# Fitting a nanobody to a Rhodospirillales heat-shock protein

The surface this nanobody covers on its target, a heat-shock protein from Rhodospirillales, takes in a short stretch of helix, parts of strands and several loops. Prolines, alanines and leucines lie there among charged side chains.

Target sequence: MAAGGDEDRDWQRLDKWLWCARVAKTRADCSRLVARGAVRLNRQPVDKPHAKLRPGDVMTLALGGPERGSVRVWRILALAGRRGPAPEARALYEDLTEPPPGAPPPAAP

Starting nanobody: QVQLQESGGGSVQAGGSLKLSCAASGRNFRILVMGWFRQAPGQDREFVATITLGEIASYADSVKGRFTISRDNAKNTGYLQMNSLKPEDTAVYYCAAVTVDLDDPGVVYRYWGQGTQVTVSS

Backbone model:
Amino acid sequence: MAAGGDEDRDWQRLDKWLWCARVAKTRADCSRLVARGAVRLNRQPVDKPHAKLRPGDVMTLALGGPERGSVRVWRILALAGRRGPAPEARALYEDLTEPPPGAPPPAAP
Amino acid sequence: QVQLQESGGGSVQAGGSLKLSCAASGRNFRILVMGWFRQAPGQDREFVATITLGEIASYADSVKGRFTISRDNAKNTGYLQMNSLKPEDTAVYYCAAVTVDLDDPGVVYRYWGQGTQVTVSS
């Protein structure tokens, strides 16, 4: 692709983004999470690992099984250029499990 | 802790330009992601733009080609250049940042500014 082709894109493959965000250890595991229906984007179920993910999307992510799993609600802040260290991965999204914007952010831990 | 201060808002006619600034201040921190969100009356806060470590900027479809996000790491300041403004861009614009505490780099913090009003008249 010509230089700058990926820079014009405002979306990223869902499975790659999940891997860069350290949701699972391998891209294959991230693809399987999507295929199993673990992810919703903007409230809609998504089962295609290559689905387009954009900054501003709200993702619902169901991790673990129905009895012991947890549900995360994330706002996507940025697309990922690489799978970096854990702090870099956590910077790609905002955890919205708490009340929506308009409330003060939680105090620092 | 880190504090964010927006500036540069105001009123302009449609087709005009504004440049927003967001200055971050605090002790011993690094900004991993800086960005802008906006909220119009009666609407949810919506994503506008972000800029991250070593990555190109990302934009909402509604502003792509008209807005440009940038950052000056030496000043811990982010900027949003807004060109070809439309009445639909009228909103309170919030700066957001995700930082790491350099004294404890495993911990990230999220901050919001208090908002700056942008009003675009037709």
């Amino acid at each position: 692709m010509a230089a700058g082709g990926d820079e014009d894109r405002d979306w990223q493959r869902l499975d790659k983004w999940l891997w860069c965000a350290r949701v699972a250890k391998t891209r294959a595991d991230c693809s399987r999470l999507v295929a199993r229906g673990a992810v919703r984007l903007n409230r809609q179920p998504v089962d295609k690992p290559h689905a387009k993910l954009r900054p501003g999307d709200v993702m619902t992510l169901a991790l673990g099984g129905p009895e012991r799993g947890s549900v995360r609600v994330w706002r996507i802040l940025a697309l990922a250029g690489r799978r970096g260290p854990a702090p870099e991965a956590r910077a790609l999204y905002e955890d919205l499990t708490e009340p929506p914007p308009g409330a003060p952010p939680p105090a620092a831990p | 802790q880190v504090q964010l201060q927006e500036s540069g808002g105001g009123s302009v006619q449609a087709g005009g330009s504004l440049k927003l600034s967001c200055a971050a201040s605090g002790r011993n921190f690094r900004i991993l992601v800086m960005g802008w969100f906006r909220q119009a009356p009666g609407q949810d806060r919506e994503f506008v733009a972000t800029i991250t470590l070593g990555e190109i900027a990302s934009y909402a479809d509604s502003v792509k080609g008209r807005f440009t996000i940038s950052r000056d790491n030496a000043k811990n300041t982010g900027y949003l250049q807004m060109n070809s403004l439309k009445p639909e861009d009228t909103a309170v614009y919030y700066c957001a940042a995700v930082t790491v505490d350099l004294d404890d780099p495993g911990v990230v913090y999220r901050y919001w500014g208090q908002g700056t009003q942008v009003t675009v008249s037709s």

Residues are numbered sequentially along each chain, without an antibody numbering scheme. All structures here are predictions, and every outcome is computed from their interfaces rather than measured.

In the starting model, the binder's Leu32 and Val33 in CDR1 and Val98 and Val108 in CDR3 gather around Pro87 and Ala91 of the target helix. In CDR2, Thr50 meets target Leu77 and Ser58 meets target Pro55, while framework residues Phe37 and Phe47 extend the contact surface. Each candidate is made from the best design so far, the incumbent, and compared with it. All mutations are in the binder.

1. Ser58Met + Val108Gln scores below the starting design. Beforehand, Ser58 rests on target Pro55 and Val108 on target Pro87. The candidate cannot be placed reliably on the target, so its new contacts are unknown. Either added bulk at 58 or a polar group at 108 could be responsible.

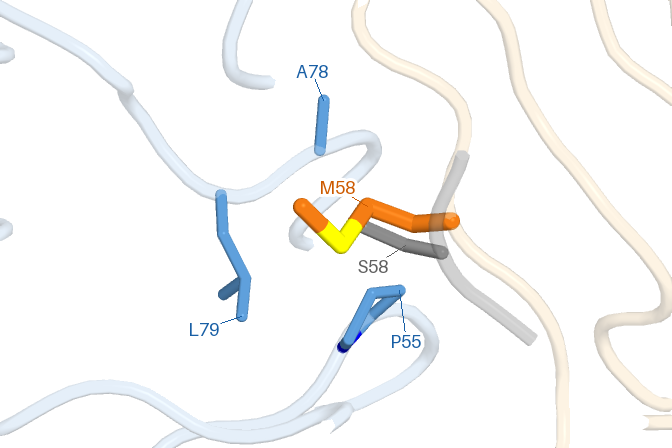
Ser58Met is shown near target Pro55, Ala78 and Leu79, with the old side chain gray, the new one orange and target residues blue. Throughout, dashed lines are the polar contacts of just the one model drawn; the text counts only contacts that most of the models share.

2. Ile56Val + Ser58Arg is predicted to bind worse. Ile56 in CDR2 has no consistent target partner, whereas Ser58 lies against target Pro55, and the mutated binder has no dependable pose. A long, charged arginine may fit poorly where serine sits, though the pair does not separate the two effects.

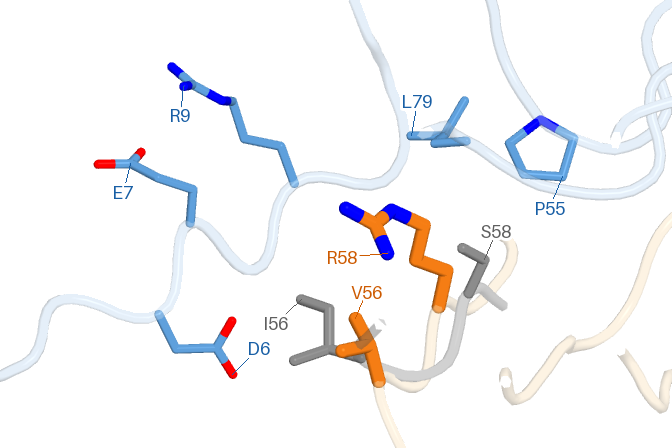
Ile56Val + Ser58Arg appears with target Glu7, Arg9, Pro55 and Leu79.

3. Tyr109Ser scores level with the incumbent and is not kept. Neither tyrosine nor serine at this CDR3 position holds a lasting contact with the target, which may be why removing an aromatic ring matters so little.

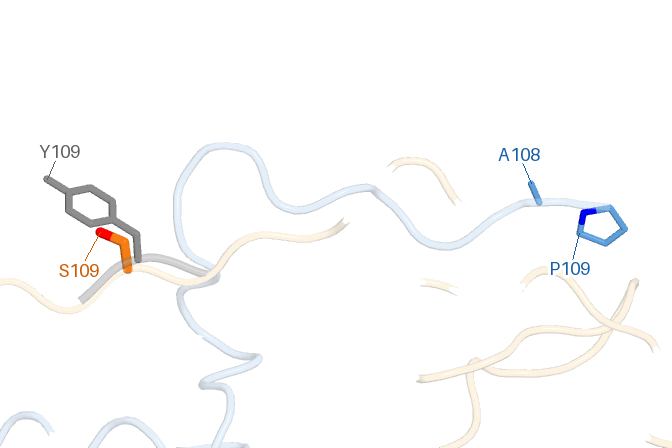
Tyr109Ser is drawn with target Ala108 and Pro109.

4. Glu55Asp leaves predicted binding about the same, and the incumbent stays. The mutation keeps the negative charge while shortening a CDR2 side chain that does not regularly touch the target. The candidate's placement is uncertain, however, so the tie says little about what aspartate does there.

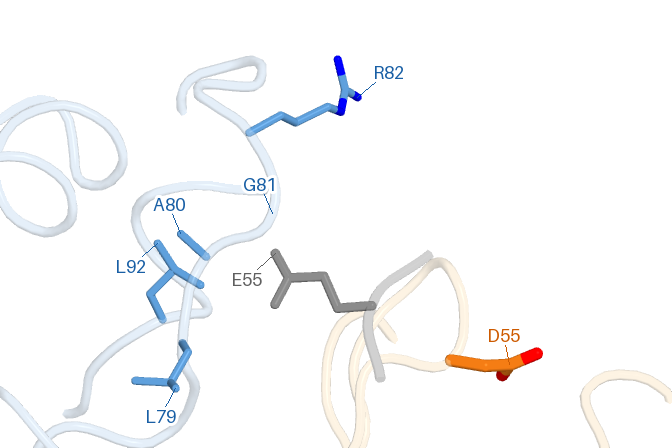
Glu55Asp is laid onto the earlier design's pose, near target Leu79, Gly81 and Arg82.

5. Ser58Gln brings a predicted loss. With glutamine replacing the serine against target Pro55, the model no longer settles on a trustworthy arrangement. This mutation comes alone, so position 58 accounts for the result. Together with the methionine and arginine candidates, it suggests there is little room for a longer side chain.

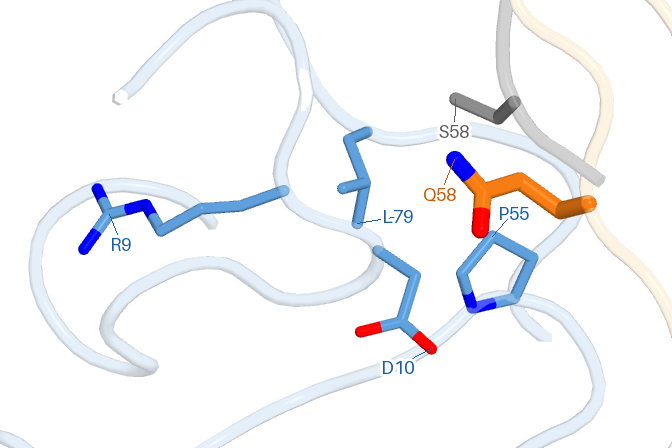
Ser58Gln is shown among target Arg9, Asp10, Pro55 and Leu79.

6. Leu32Arg + Ile56Val scores below the incumbent. Leu32 covers target Pro87 and Ala91, a nonpolar patch with no side-chain charge to balance an arginine, while Ile56 has no regular contact. That makes Leu32Arg the likelier cause, but the mutations come together and the resulting pose is unreliable.

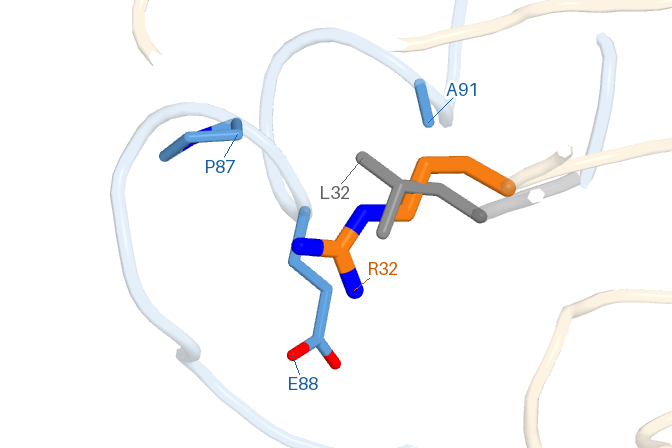
Leu32Arg appears beside target Pro87, Glu88 and Ala91.

7. Val100Gln + Gly106Ser is predicted to bind better and becomes the incumbent. In CDR3, Val100 has no stable contact, while Gln100 just grazes target Pro87. Ser106 keeps the backbone hydrogen bond that glycine makes to target Arg90. Serine is less flexible than glycine and might steady the loop, but the contacts change too little to explain the gain or credit either mutation.

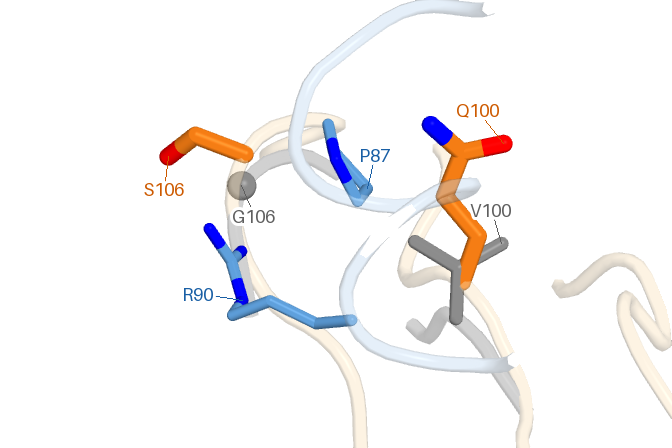
Val100Gln + Gly106Ser is drawn with target Pro87 and Arg90.

8. Thr50Phe + Tyr59Lys is a predicted loss against the new incumbent. Thr50 both nestles against target Leu77 and hydrogen-bonds to its backbone, whereas Tyr59 only brushes target Asp10. Phenylalanine adds bulk and lacks threonine's hydroxyl, a plausible reason for the loss. With no reliable model of this pair, a contribution from the lysine remains possible.

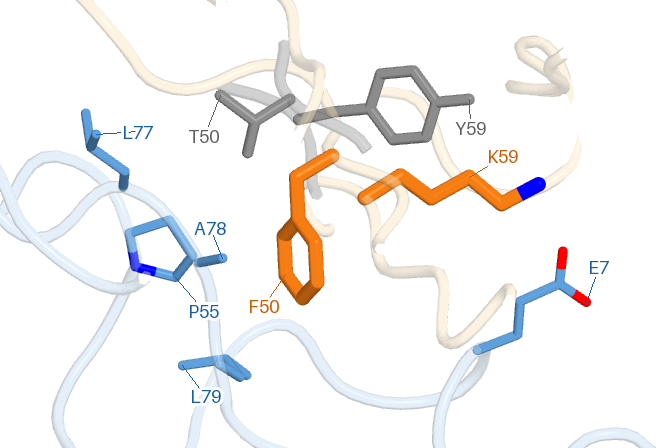
Thr50Phe + Tyr59Lys is shown with target Glu7, Pro55, Leu77 and Leu79.

9. Val98Ile scores below the incumbent. Valine sits against target Ala91, and isoleucine keeps that contact while also reaching target Leu77. The added contact does not explain the loss. Perhaps the extra carbon crowds a spot that valine already fills, so touching more of the target need not mean fitting it better.

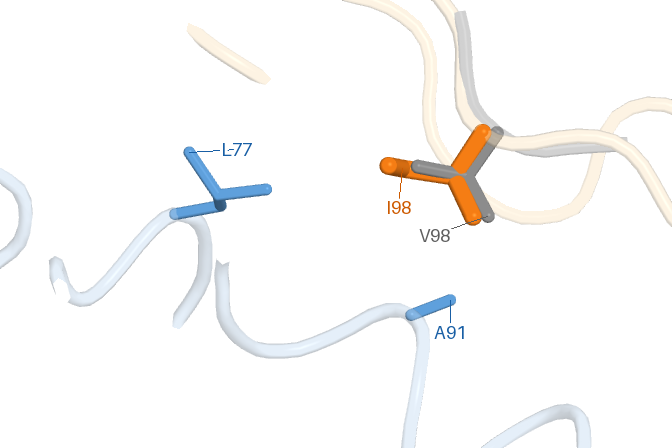
Val98Ile appears with target Leu77 and Ala91.

10. Val33Phe is predicted to bind far worse. Val33 also leans on target Ala91, and with phenylalanine in its place no convincing complex emerges. The likely inference is that CDR1 approaches the helix too closely to admit a ring, even a hydrophobic one.

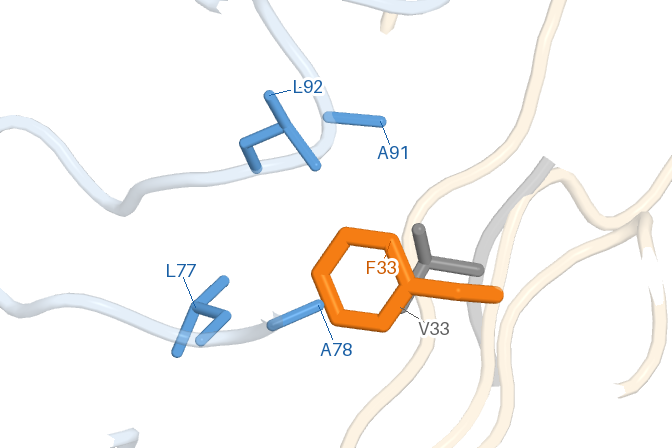
Val33Phe is drawn among target Leu77, Ala78, Ala91 and Leu92.

11. Pro105Asn + Arg110Trp roughly ties with the incumbent and is set aside. Position 105 skims target Pro87 with either residue. Arg110 hydrogen-bonds to the backbone of target Arg90 and Tyr93, while tryptophan instead lies against target Leu77, Glu94 and Pro100. Packing may compensate for the lost bonds, although the two mutations could also offset each other.

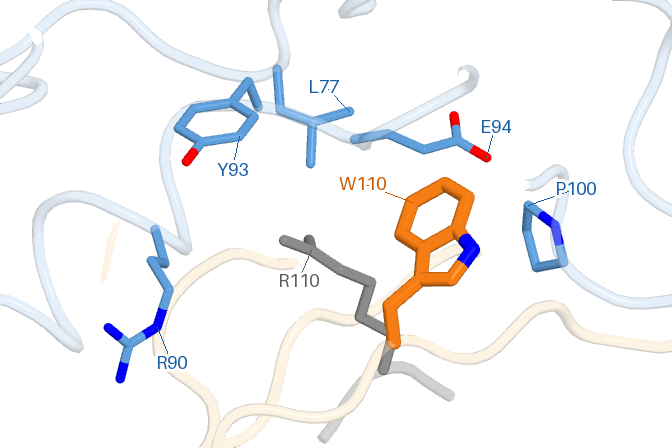
Arg110Trp is shown with target Leu77, Arg90, Tyr93, Glu94 and Pro100.

12. Ile56Met + Ser58Leu produces a large predicted loss. In the incumbent, Ile56 lightly touches target Leu79 and Gly81, and Ser58 still sits on target Pro55. The candidate's pose is too uncertain to read. The result fits the idea of limited space at 58, but the methionine may contribute to its size.

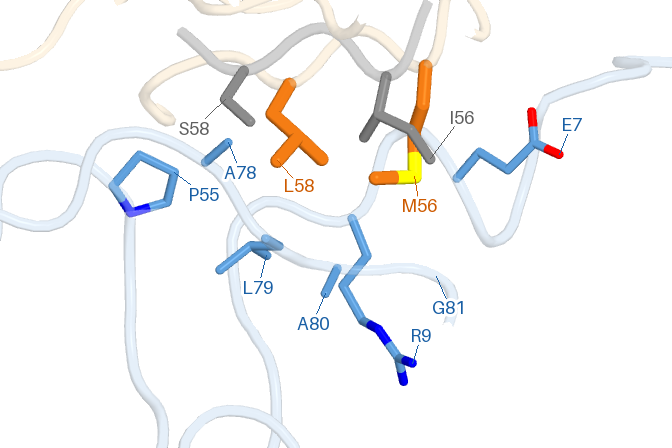
Ile56Met + Ser58Leu appears near target Pro55, Ala78, Leu79 and Gly81.

13. Gly54Asp + Ala57Ile scores far above the incumbent and replaces it. Neither original residue has a steady partner. Ile57 makes only glancing contact with target Asp10, and Asp54 lies near target Glu88, a normally unfavorable meeting of like charges. New interactions appear elsewhere: binder Ile56 settles on target Leu79, binder Tyr59 forms a backbone hydrogen bond to target Asp10, and binder Arg110 rests against target Glu94. The pair may help by reseating CDR2, though neither mutation's share is known.

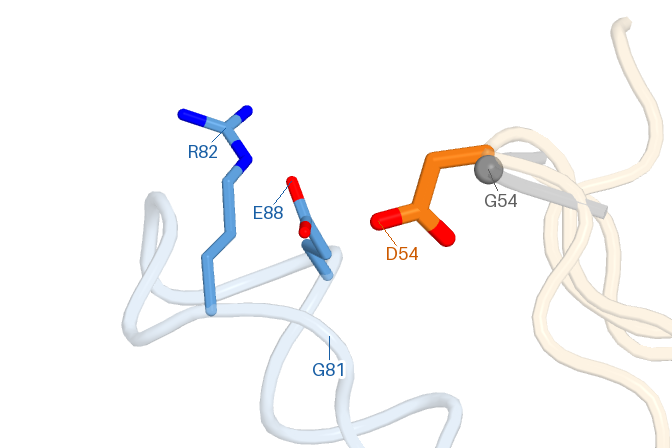
Gly54Asp is drawn with target Gly81, Arg82 and Glu88.

14. Ile57Leu + Tyr109Ile is predicted to bind worse. Position 57 trades a faint contact with target Asp10 for one with target Arg9, and position 109 has no consistent partner either way. Binder Tyr59 also loses its backbone hydrogen bond to target Asp10. Isoleucine's branching at 57 may help position that backbone, but the change at 109 cannot be excluded.

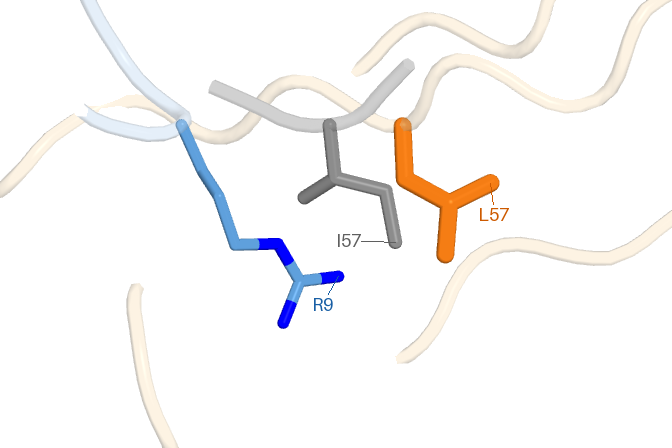
Ile57Leu is shown beside target Arg9.

15. Arg110Leu gives a predicted gain and is carried forward. Leucine gives up arginine's hydrogen bonds to the backbone of target Arg90 and Tyr93 but stays against target Glu94. As the tryptophan candidate also suggests, those bonds seem dispensable. A compact, neutral side chain may supply the packing without the cost of partly burying a flexible, charged one.

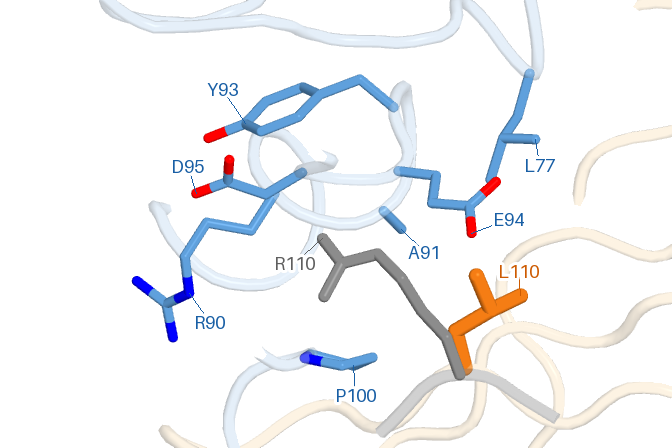
Arg110Leu appears among target Leu77, Arg90, Tyr93 and Glu94.

16. Tyr109Leu makes no appreciable difference to predicted binding, so tyrosine stays. In this incumbent, Tyr109 lies against target Pro104. Leucine loses that contact, while binder Val108 gains one with target Ala91. The two may balance, or the tyrosine contact may be worth little.

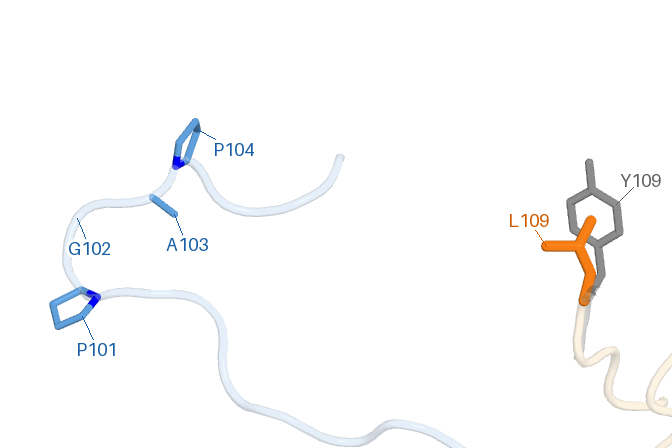
Tyr109Leu is drawn alongside target Pro101, Gly102, Ala103 and Pro104.

17. Val33Arg + Tyr109Ile scores far below the incumbent. Before the change, Val33 fits against target Ala78 and Ala91 and Tyr109 touches target Pro104; afterward, the binder cannot be positioned with confidence. Position 109 tolerates serine and leucine, whereas phenylalanine at 33 is costly by itself. A bulky, charged arginine beside the two alanines is therefore the likelier cause, though it is not isolated.

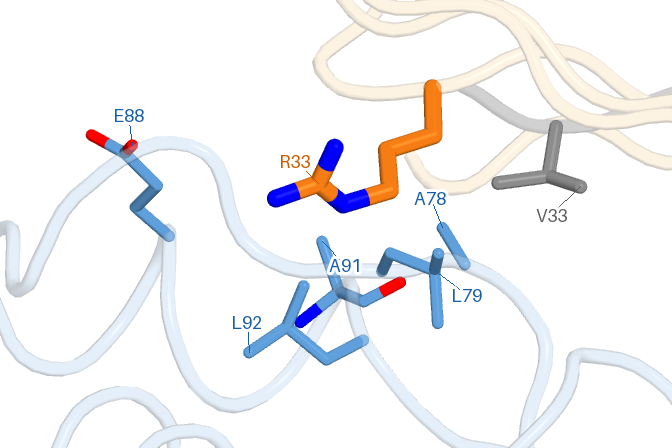
Val33Arg is shown with target Ala78, Leu79, Glu88 and Ala91.

The best design overall is candidate 15, which carries Gly54Asp + Ala57Ile + Val100Gln + Gly106Ser + Arg110Leu. It is predicted to bind far better than the starting nanobody, and its interface is modelled with confidence.

Final nanobody: QVQLQESGGGSVQAGGSLKLSCAASGRNFRILVMGWFRQAPGQDREFVATITLDEIISYADSVKGRFTISRDNAKNTGYLQMNSLKPEDTAVYYCAAVTQDLDDPSVVYLYWGQGTQVTVSS

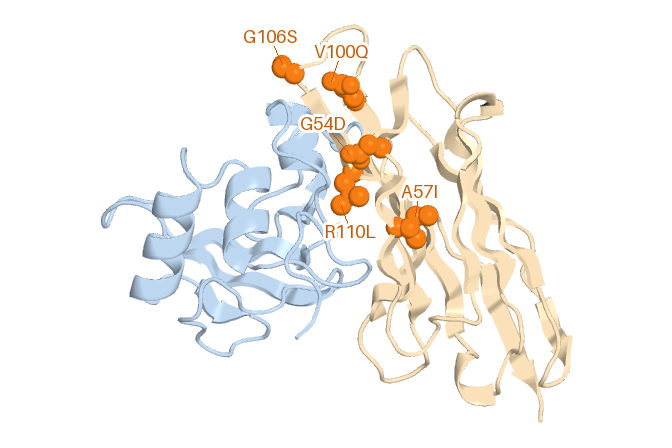
The whole final complex shows the target in pale blue and the binder in pale orange, with side chains that differ from the start as orange spheres.

On this target, the predictions favor modest nonpolar side chains over the helix: binder Leu32, Val33 and Val98 around target Ala91, and Val108 on target Pro87. Framework aromatics widen the footprint, with Phe37 against target Arg75 and Leu77, and Phe47 against target Pro55 and Gly56. In CDR2, small polar residues are favored at Thr50, which bonds to the backbone of target Leu77, and at Ser58, beside target Pro55.

Around that core, binder Ile56 covers target Leu79 and Gly81, and the Ser106 backbone bonds to target Arg90. Target Asp10 takes a backbone hydrogen bond from binder Tyr59 and a salt bridge from binder Lys64. The predictions prefer leucine to arginine at binder position 110, and they support Asp54 with Ile57 and Gln100 with Ser106 as pairs, all at positions with little or no initial side-chain contact. Binder position 109 appears fairly permissive.

The main thing to avoid is extra bulk where the binder already fits closely, most clearly at 33, 58 and 98. Paired mutations give weaker warnings against arginine at 32, a ring at 50, and changes that cost Tyr59 its hydrogen bond. The predicted gains come from keeping the close-fitting core and adjusting the loop residues around it.